# Design review: a minibinder against UPF0250 protein Tbd_0268

The starting design is a 77-residue minibinder that meets UPF0250 protein Tbd_0268, from Pseudomonadota, with a strand, a helix and a loop.

Target sequence: MSEEETLLRFPTDFPIKIMGERRDDFAQVMVELVRRHAPDFRPETVEMRASRSGNYLSVTCVVRATSKAQLDALYREITAHPWVKMAL

Starting design: EDVRYSDLDPENPKYLIKINVETGKVRLANPKDYKYSDLNQPPDEEGYVLASLNVEGLTPDDVYDLYDLILEELRRD

Backbone model:
């Protein structure tokens, strides 16, 4: 069994972790970005964690991914956003 | 092999990195070898997970703070 078959069989729940500047609207803006590519994402399921210093936030969105192209387009927008410092 | 902040080029601040979940060691990843859909996949054979990093405007302390945050997230999953 190949690892590719077990990891990227669509549709799949795919956790996307976005880390960036601690701002009051950081999560809201990231959720809006995520919903542009995955309109079925439920904002109330977002999870947040602050960095040790308190200077950065981690936002986790578990997206129902339907294709590699969808994920590539979503990550491209996420990583292009000036508030975003890390994504995985 | 461990990538320090001083190894990063401030004129080209965007990177793909691999981070070891157990040790916290960081390596640079060649962007030609990866797609964005390769992010946050299970650790490879050596224990590394692919992530993106943008160091624009960050101090060394900021980068290490982000490394700690990502490790906490990876170990949670």
């Amino acid at each position: 069994m190949s690892e590719e078959e077990t990891l990227l069989r669509f549709p799949t729940d795919f956790p996307i972790k976005i880390m960036g500047e601690r701002r009051d609207d950081f999560a809201q803006v990231m959720v809006e970005l995520v919903r542009r590519h995955a309109p079925d994402f439920r904002p109330e399921t977002v999870e947040m964690r602050a960095s040790r210093s308190g200077n950065y936030l981690s936002v986790t969105c578990v997206v129902r991914a339907t294709s590699k192209a969808q994920l590539d387009a979503l990550y491209r927008e996420i990583t292009a956003h000036p508030w975003v410092k890390m994504a995985l | 092999e461990d990538v320090r902040y001083s190894d990063l080029d401030p004129e080209n601040p965007k990177y793909l990195i691999k981070i070891n979940v157990e040790t916290g060691k960081v390596r640079l990843a060649n962007p030609k070898d990866y797609k964005y859909s390769d992010l946050n996949q299970p650790p490879d054979e050596e224990g590394y997970v692919l992530a993106s990093l943008n160091v624009e405007g960050l101090t060394p302390d900021d980068v290490y703070d982000l490394y700690d945050l990502i490790l906490e997230e990876l170990r949670r999953d």

The binder's third strand pairs with the target backbone, joining binder Ser52 and Asn54 to target Ala87 and Lys85. Its helix lays Leu66, Leu69 and Ile70 across a target surface that includes Met19, Tyr56 and Met86, with binder Asp65 and Glu73 making polar contacts on either side. The loop carrying binder Tyr36 rests against the target helix around Asp72 and Tyr75.

All structures and outcomes here are computed from models of the complex, not measured. Each step mutates the template, meaning the best design so far.

## 1. Y36F

Y36F leaves predicted binding about the same, and the template keeps tyrosine. Phenylalanine preserves the loop's packing against target Asp72, Tyr75, Arg76 and Thr79, along with the backbone hydrogen bond to Asp72. Only the hydrogen bond to Thr79 disappears, which suggests that the hydroxyl adds little.

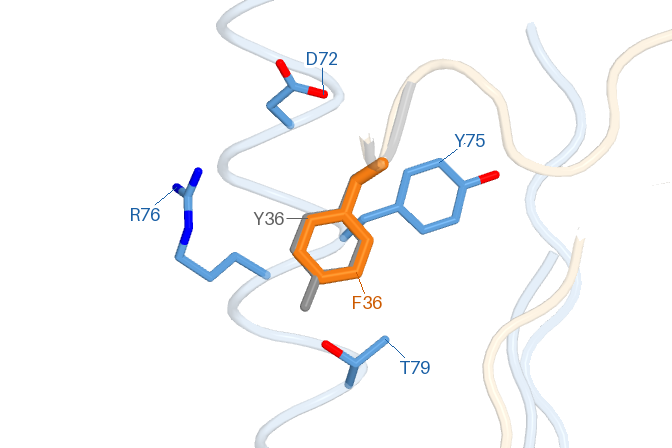
Y36F, with the old side chain in gray, the new one in orange, and target Asp72, Tyr75, Arg76 and Thr79 in blue. Each close-up shows one of several predicted models, with close polar atoms joined by dashes; only those that persist from model to model count as bonds in the text.

## 2. L53I and D62Q

With L53I and D62Q, predicted binding is weaker. Isoleucine in the binder strand still rests on target Met86, but glutamine in the helix gives up aspartate's hydrogen bond and packing with target Tyr56. Binder Ser52 also loses a hydrogen bond to target Ala87. Either mutation could be responsible.

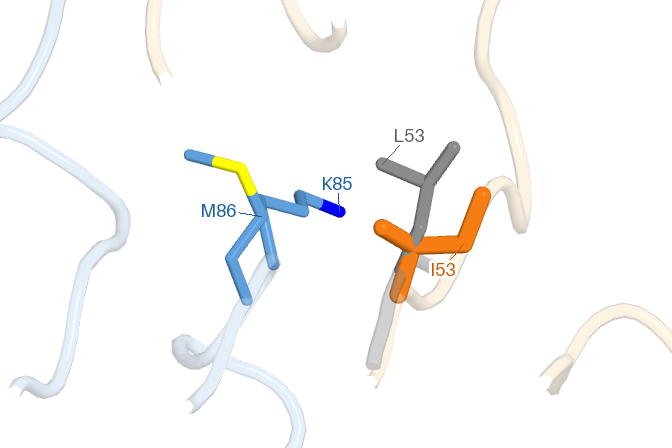
L53I beside target Lys85 and Met86.

## 3. E56D and D62E

The pair E56D and D62E underperforms in silico. Binder loop position 56 only grazes target Lys85 with either acid. The longer Glu62 has a backbone hydrogen bond with target Tyr56 but no packing there, and binder Asp65 trades hydrogen bonds to target Ser51 and Ser53 for one to Asn55. Preserving charge need not preserve a polar network.

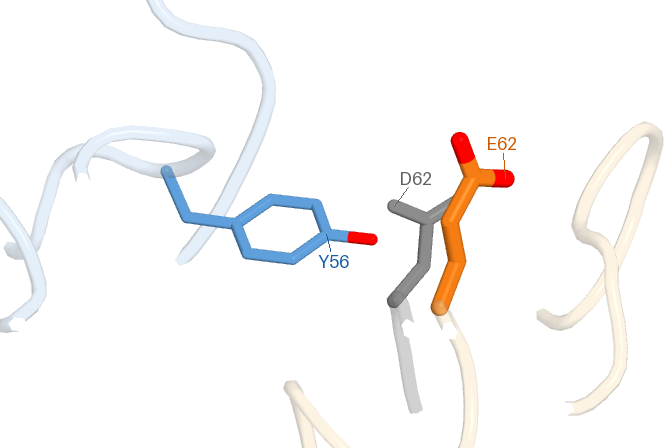
D62E next to target Tyr56.

## 4. L66W

L66W makes a poorer predicted binder. Tryptophan keeps this helix position's contacts with target Tyr56, Lys85 and Met86 and also reaches Met19. However, binder Ser52 loses a hydrogen bond to target Ala87, and binder Glu73 stops packing against target Ser58. The bulky ring may displace its neighbors.

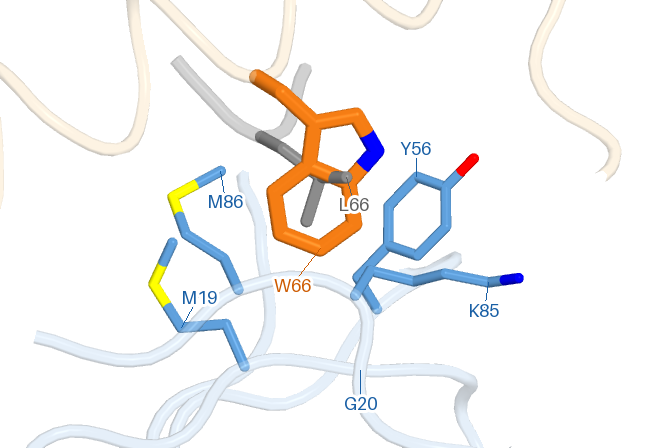
L66W among target Met19, Tyr56, Lys85 and Met86.

## 5. K14H and L69F

Together, K14H and L69F come out ahead in the prediction, and both enter the template. On the binder helix, Phe69 retains leucine's contacts with target Met19, Ser51 and Ser58, leaves Arg49, and adds Ala50, Tyr56 and Leu57. Binder Asp65 takes over packing on Tyr56 from binder Asp62.

Position 14, in the binder's first strand, hardly meets the target before or after. A flat ring covering more of the target's strands is therefore the likelier explanation, although this step does not isolate it.

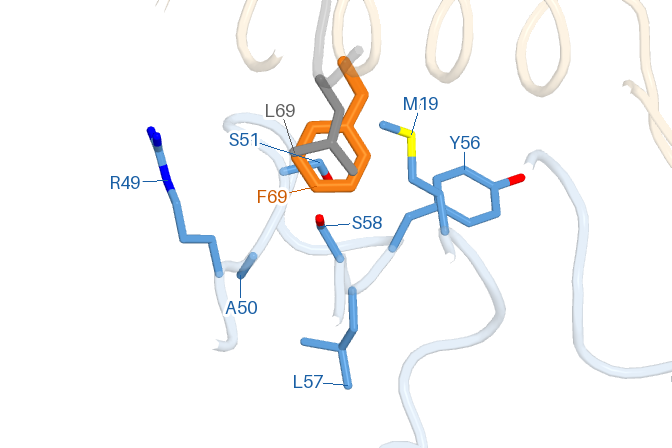
L69F against target Met19, Arg49, Ala50, Ser51, Tyr56, Leu57 and Ser58.

## 6. L53Y and N54D

Predicted binding is much weaker with L53Y and N54D. Both strand positions keep their roles, Tyr53 lying against target Met86 and Asp54 pairing with the backbone of target Lys85. New polar contacts even appear elsewhere, so the contacts do not explain the drop.

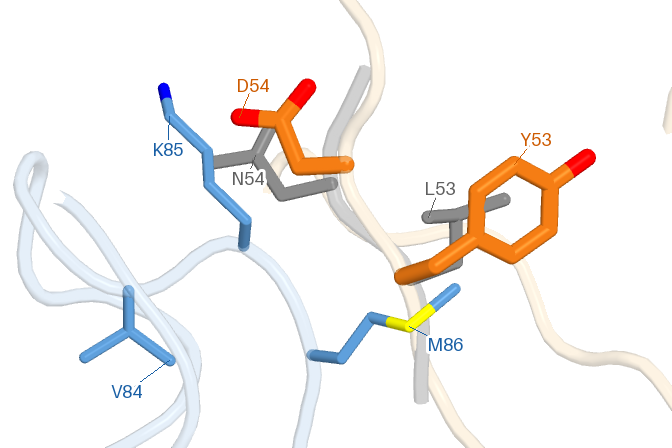
L53Y and N54D alongside target Val84, Lys85 and Met86.

## 7. H14Q and L58W

The variant carrying H14Q and L58W comes out far behind in the prediction. Binder Gln14 gains a hydrogen bond to the backbone of target Thr79, but Trp58 only brushes target Lys85, where leucine packs. Despite other gains, binder Leu66 and Ile70 lose their contacts with target Met86 and Leu88, respectively. A large ring in this loop may unsettle the adjoining helix.

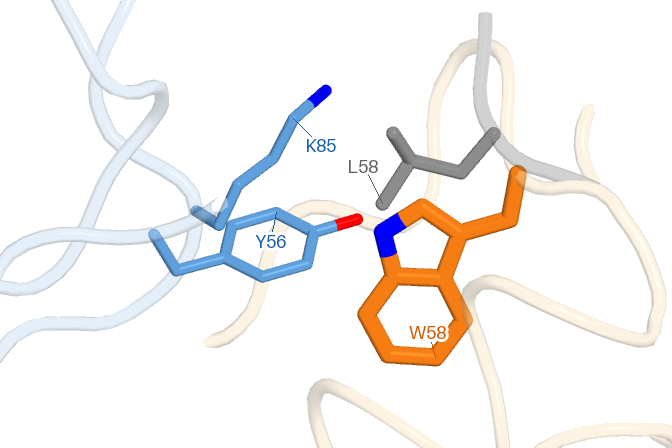
L58W near target Tyr56 and Lys85.

## 8. F69I and E73K

Combining F69I and E73K gives a much poorer predicted binder. Ile69 touches only target Met86, abandoning the patch under the phenyl ring. Lys73 loses glutamate's salt bridges to target Lys17 and Arg49 and its hydrogen bond to Ser58, while bringing positive charge to a basic surface. Both losses plausibly contribute.

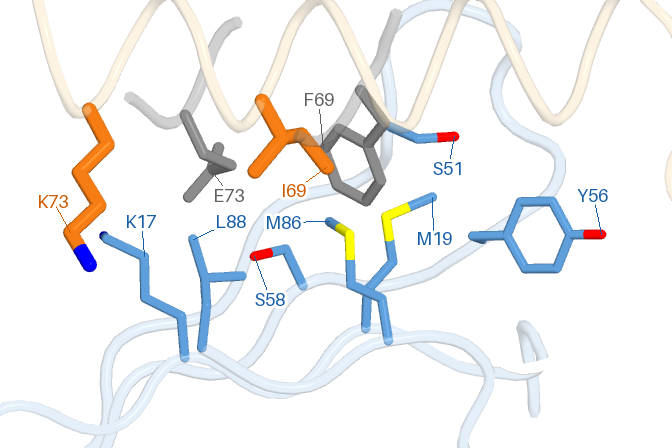
F69I and E73K with target Lys17, Met19, Ser51, Tyr56, Ser58, Met86 and Leu88.

## 9. D65E and E72K

D65E with E72K weakens predicted binding. Binder Glu65 stays engaged with target Ser53 and Tyr56, exchanging a hydrogen bond to Asn55 for one to Ser51. Farther along the helix, Lys72 forfeits the salt bridge to target Arg52 and finds no stable partner. That charge reversal is a plausible cause, though binder Asp77 gains a salt bridge to target Lys17.

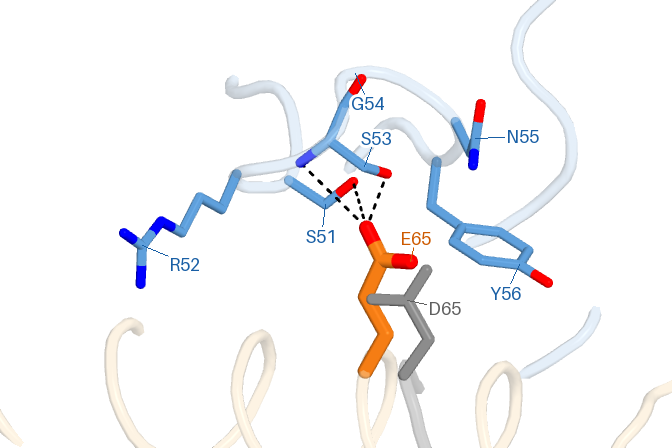
D65E beside the target segment from Ser51 to Tyr56.

## 10. A51K and E73G

A design with A51K and E73G underperforms severely in silico. It cannot be placed reliably on the target, so there are no new contacts to interpret. Glycine removes the acid that pairs with target Lys17 and Arg49 and may loosen the helix, while lysine adds charge to the strand near target Met86 and Leu88. Either could matter.

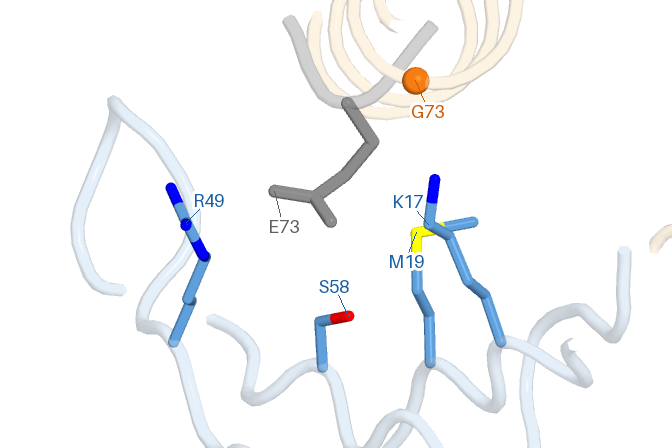
E73G with target Lys17, Met19, Arg49 and Ser58.

## 11. F69H

F69H alone makes predicted binding much weaker. Histidine still meets target Met19, Ser51 and Ser58 but loses Ala50, Tyr56 and Leu57, and binder Asp65 loses its hydrogen bond to target Asn55. This single mutation shows that position 69 matters in the model: a smaller, more polar ring apparently cannot replace phenylalanine's broad hydrophobic face.

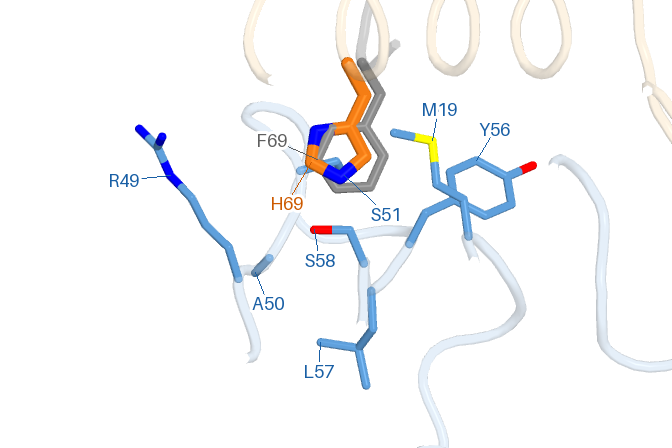
F69H facing target Met19, Ala50, Ser51, Tyr56, Leu57 and Ser58.

## 12. D65E and F69L

Pairing D65E with F69L yields a poorer predicted binder. Glu65 packs and hydrogen-bonds at target Ser51 and Ser53 but leaves Asn55. Leu69 regains target Arg49 while losing Ala50 and Leu57. The result fits a preference for phenylalanine, but D65E also features in step 9 and may share the cost.

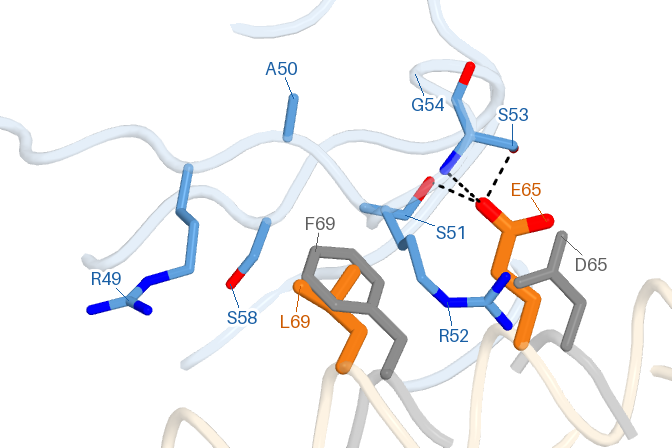
F69L and D65E near target Arg49, Ala50, Ser51, Ser53 and Ser58.

## 13. D65I

D65I comes out behind in the prediction. Isoleucine maintains packing against target Tyr56 but cannot make aspartate's hydrogen bonds to target Ser53 and Asn55. Contacts gained elsewhere do not compensate, suggesting that this target loop prefers a polar partner on the binder helix.

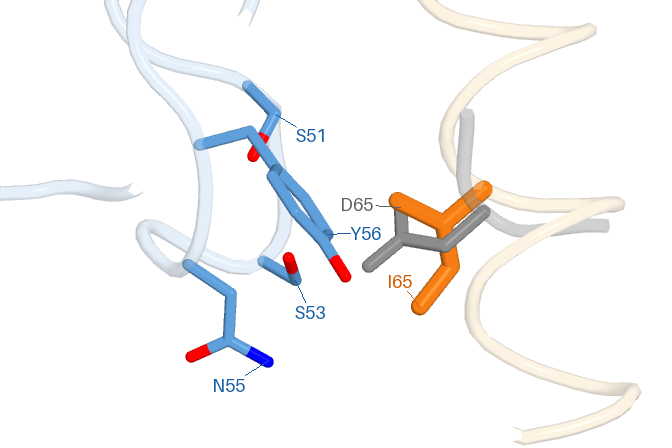
D65I beside target Ser51, Ser53, Asn55 and Tyr56.

## 14. N40V and D62V

With N40V and D62V, the design is a far poorer predicted binder. In the loop, Val40 loses the hydrogen bond to the backbone of target Pro15 and shifts its packing toward target Leu8, Leu71 and Tyr75. Val62 settles against target Tyr56. Meanwhile, binder Leu39 and Leu66 lose target Leu88 and Met86, respectively, so the new hydrophobic contacts may come at the expense of existing ones.

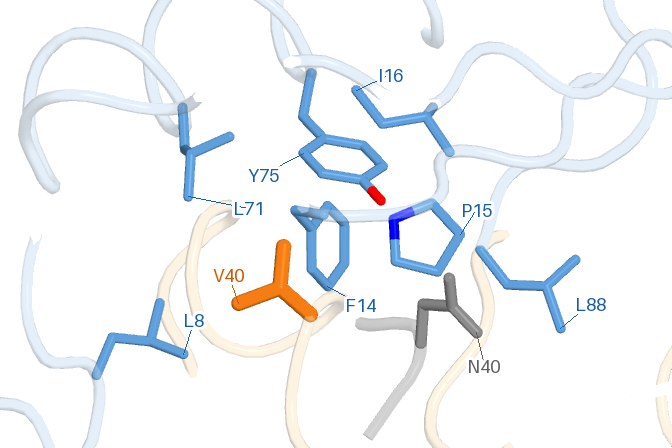
N40V among target Leu8, Phe14, Pro15, Leu71, Tyr75 and Leu88.

## 15. A51Y and S52Y

A51Y and S52Y finish about level with the template in the prediction and are not carried forward. Tyr51 packs against target Met86 and Leu88. Tyr52 keeps the strand pairing with target Ala87, adds packing, and moves its side-chain hydrogen bond to the backbone of target Thr79. The rings fit, but their extra contacts bring no evident benefit.

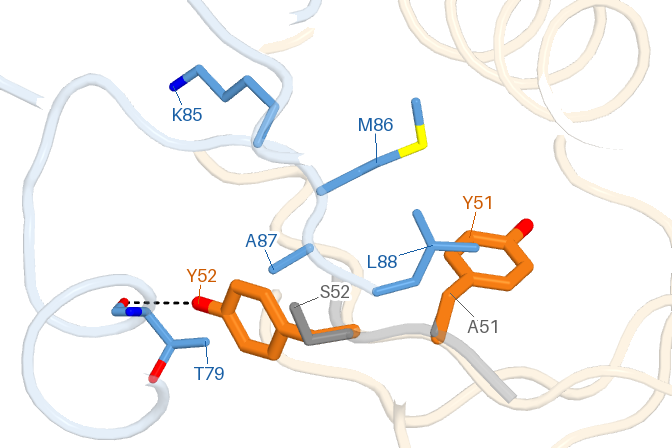
S52Y and A51Y with target Thr79, Lys85, Met86, Ala87 and Leu88.

## 16. K35S

Predicted binding is stronger with K35S, which joins the template. Lysine in this binder loop sits close to the positive charge of target Lys68. Neutral serine makes only glancing contact with target Met1, Ser2 and Lys68, so the gain probably comes from relieving repulsion.

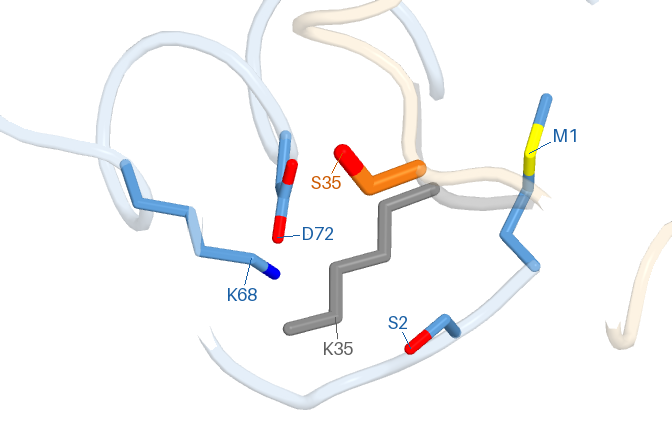
K35S near target Met1, Ser2, Lys68 and Asp72.

## 17. E1Q and N40G

The combination of E1Q and N40G outperforms the template in silico, and both are kept. Binder position 1 has no lasting target contact in either form. Gly40 gives up the hydrogen bond to target Pro15 and most contact with Leu88, while binder Ser37 gains packing against target Phe14.

Glycine may let the loop settle more comfortably, though its effect is not separated from E1Q. Valine in step 14 loses the same hydrogen bond, so that loss alone is unlikely to explain the earlier drop.

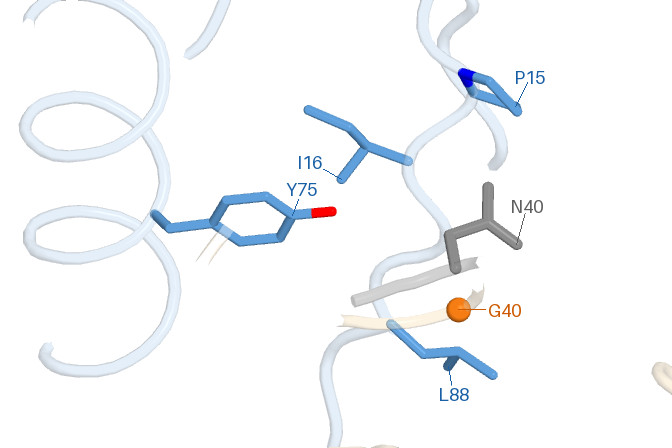
N40G beside target Pro15, Ile16, Tyr75 and Leu88.

## 18. Y36D and D77Q

Y36D plus D77Q leaves predicted binding weaker. Asp36 loses tyrosine's packing with target Met1 and Arg76 and puts negative charge beside target Asp72. At the binder's end, Gln77 gives up the salt bridge to target Lys17. Binder Pro31 and Tyr34 also lose backbone hydrogen bonds to target Ser2. Both mutations worsen the charge match, and either may contribute.

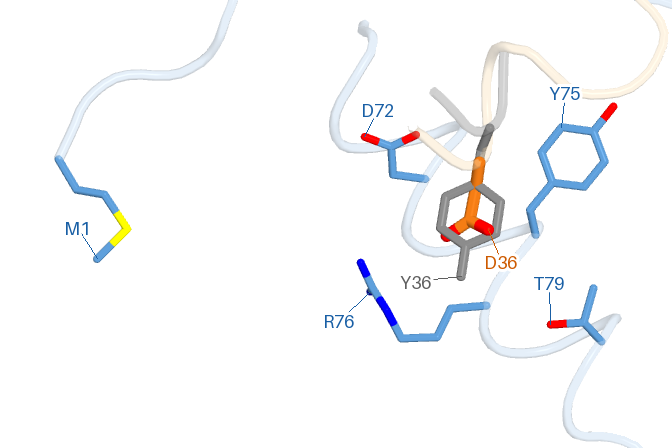
Y36D with target Met1, Asp72, Tyr75, Arg76 and Thr79.

## The final template

The best design overall comes from step 17 and carries E1Q, K14H, K35S, N40G and L69F. It is a far better predicted binder than the start, and its interface is modelled with confidence.

Final design: QDVRYSDLDPENPHYLIKINVETGKVRLANPKDYSYSDLGQPPDEEGYVLASLNVEGLTPDDVYDLYDFILEELRRD

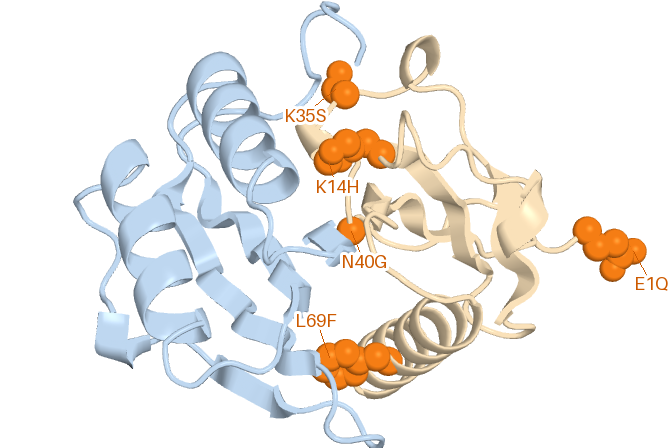
The final complex, with the target in pale blue, the binder in pale orange, and side chains that differ from the start as orange spheres.

## What this target wants from a binder

The predictions favor a helix with a hydrophobic center and polar edges. Phenylalanine at binder position 69 is the best-supported choice, covering the target patch around Met19, Tyr56 and Leu57. Binder Leu66 and Ile70 extend the packing over target Met86. Histidine at 69 and tryptophan at 66 each weaken predicted binding.

Around that center, the models favor a hydrogen-bonding Asp65 facing target Ser53 and Asn55. They also favor keeping acids at binder positions 72, 73 and 77, opposite target Arg52, Arg49 and Lys17, although that evidence comes from paired mutations.

Binder positions 52 to 54 supply backbone pairing with target Ala87 and Lys85, and no tested variant of this strand improves the prediction. In the binder loop, the favored pattern is a small neutral residue at 35, an aromatic ring at 36 and, less certainly, glycine at 40. The predictions argue against placing like charges beside target Lys68 or Asp72, and against adding bulk that costs established contacts.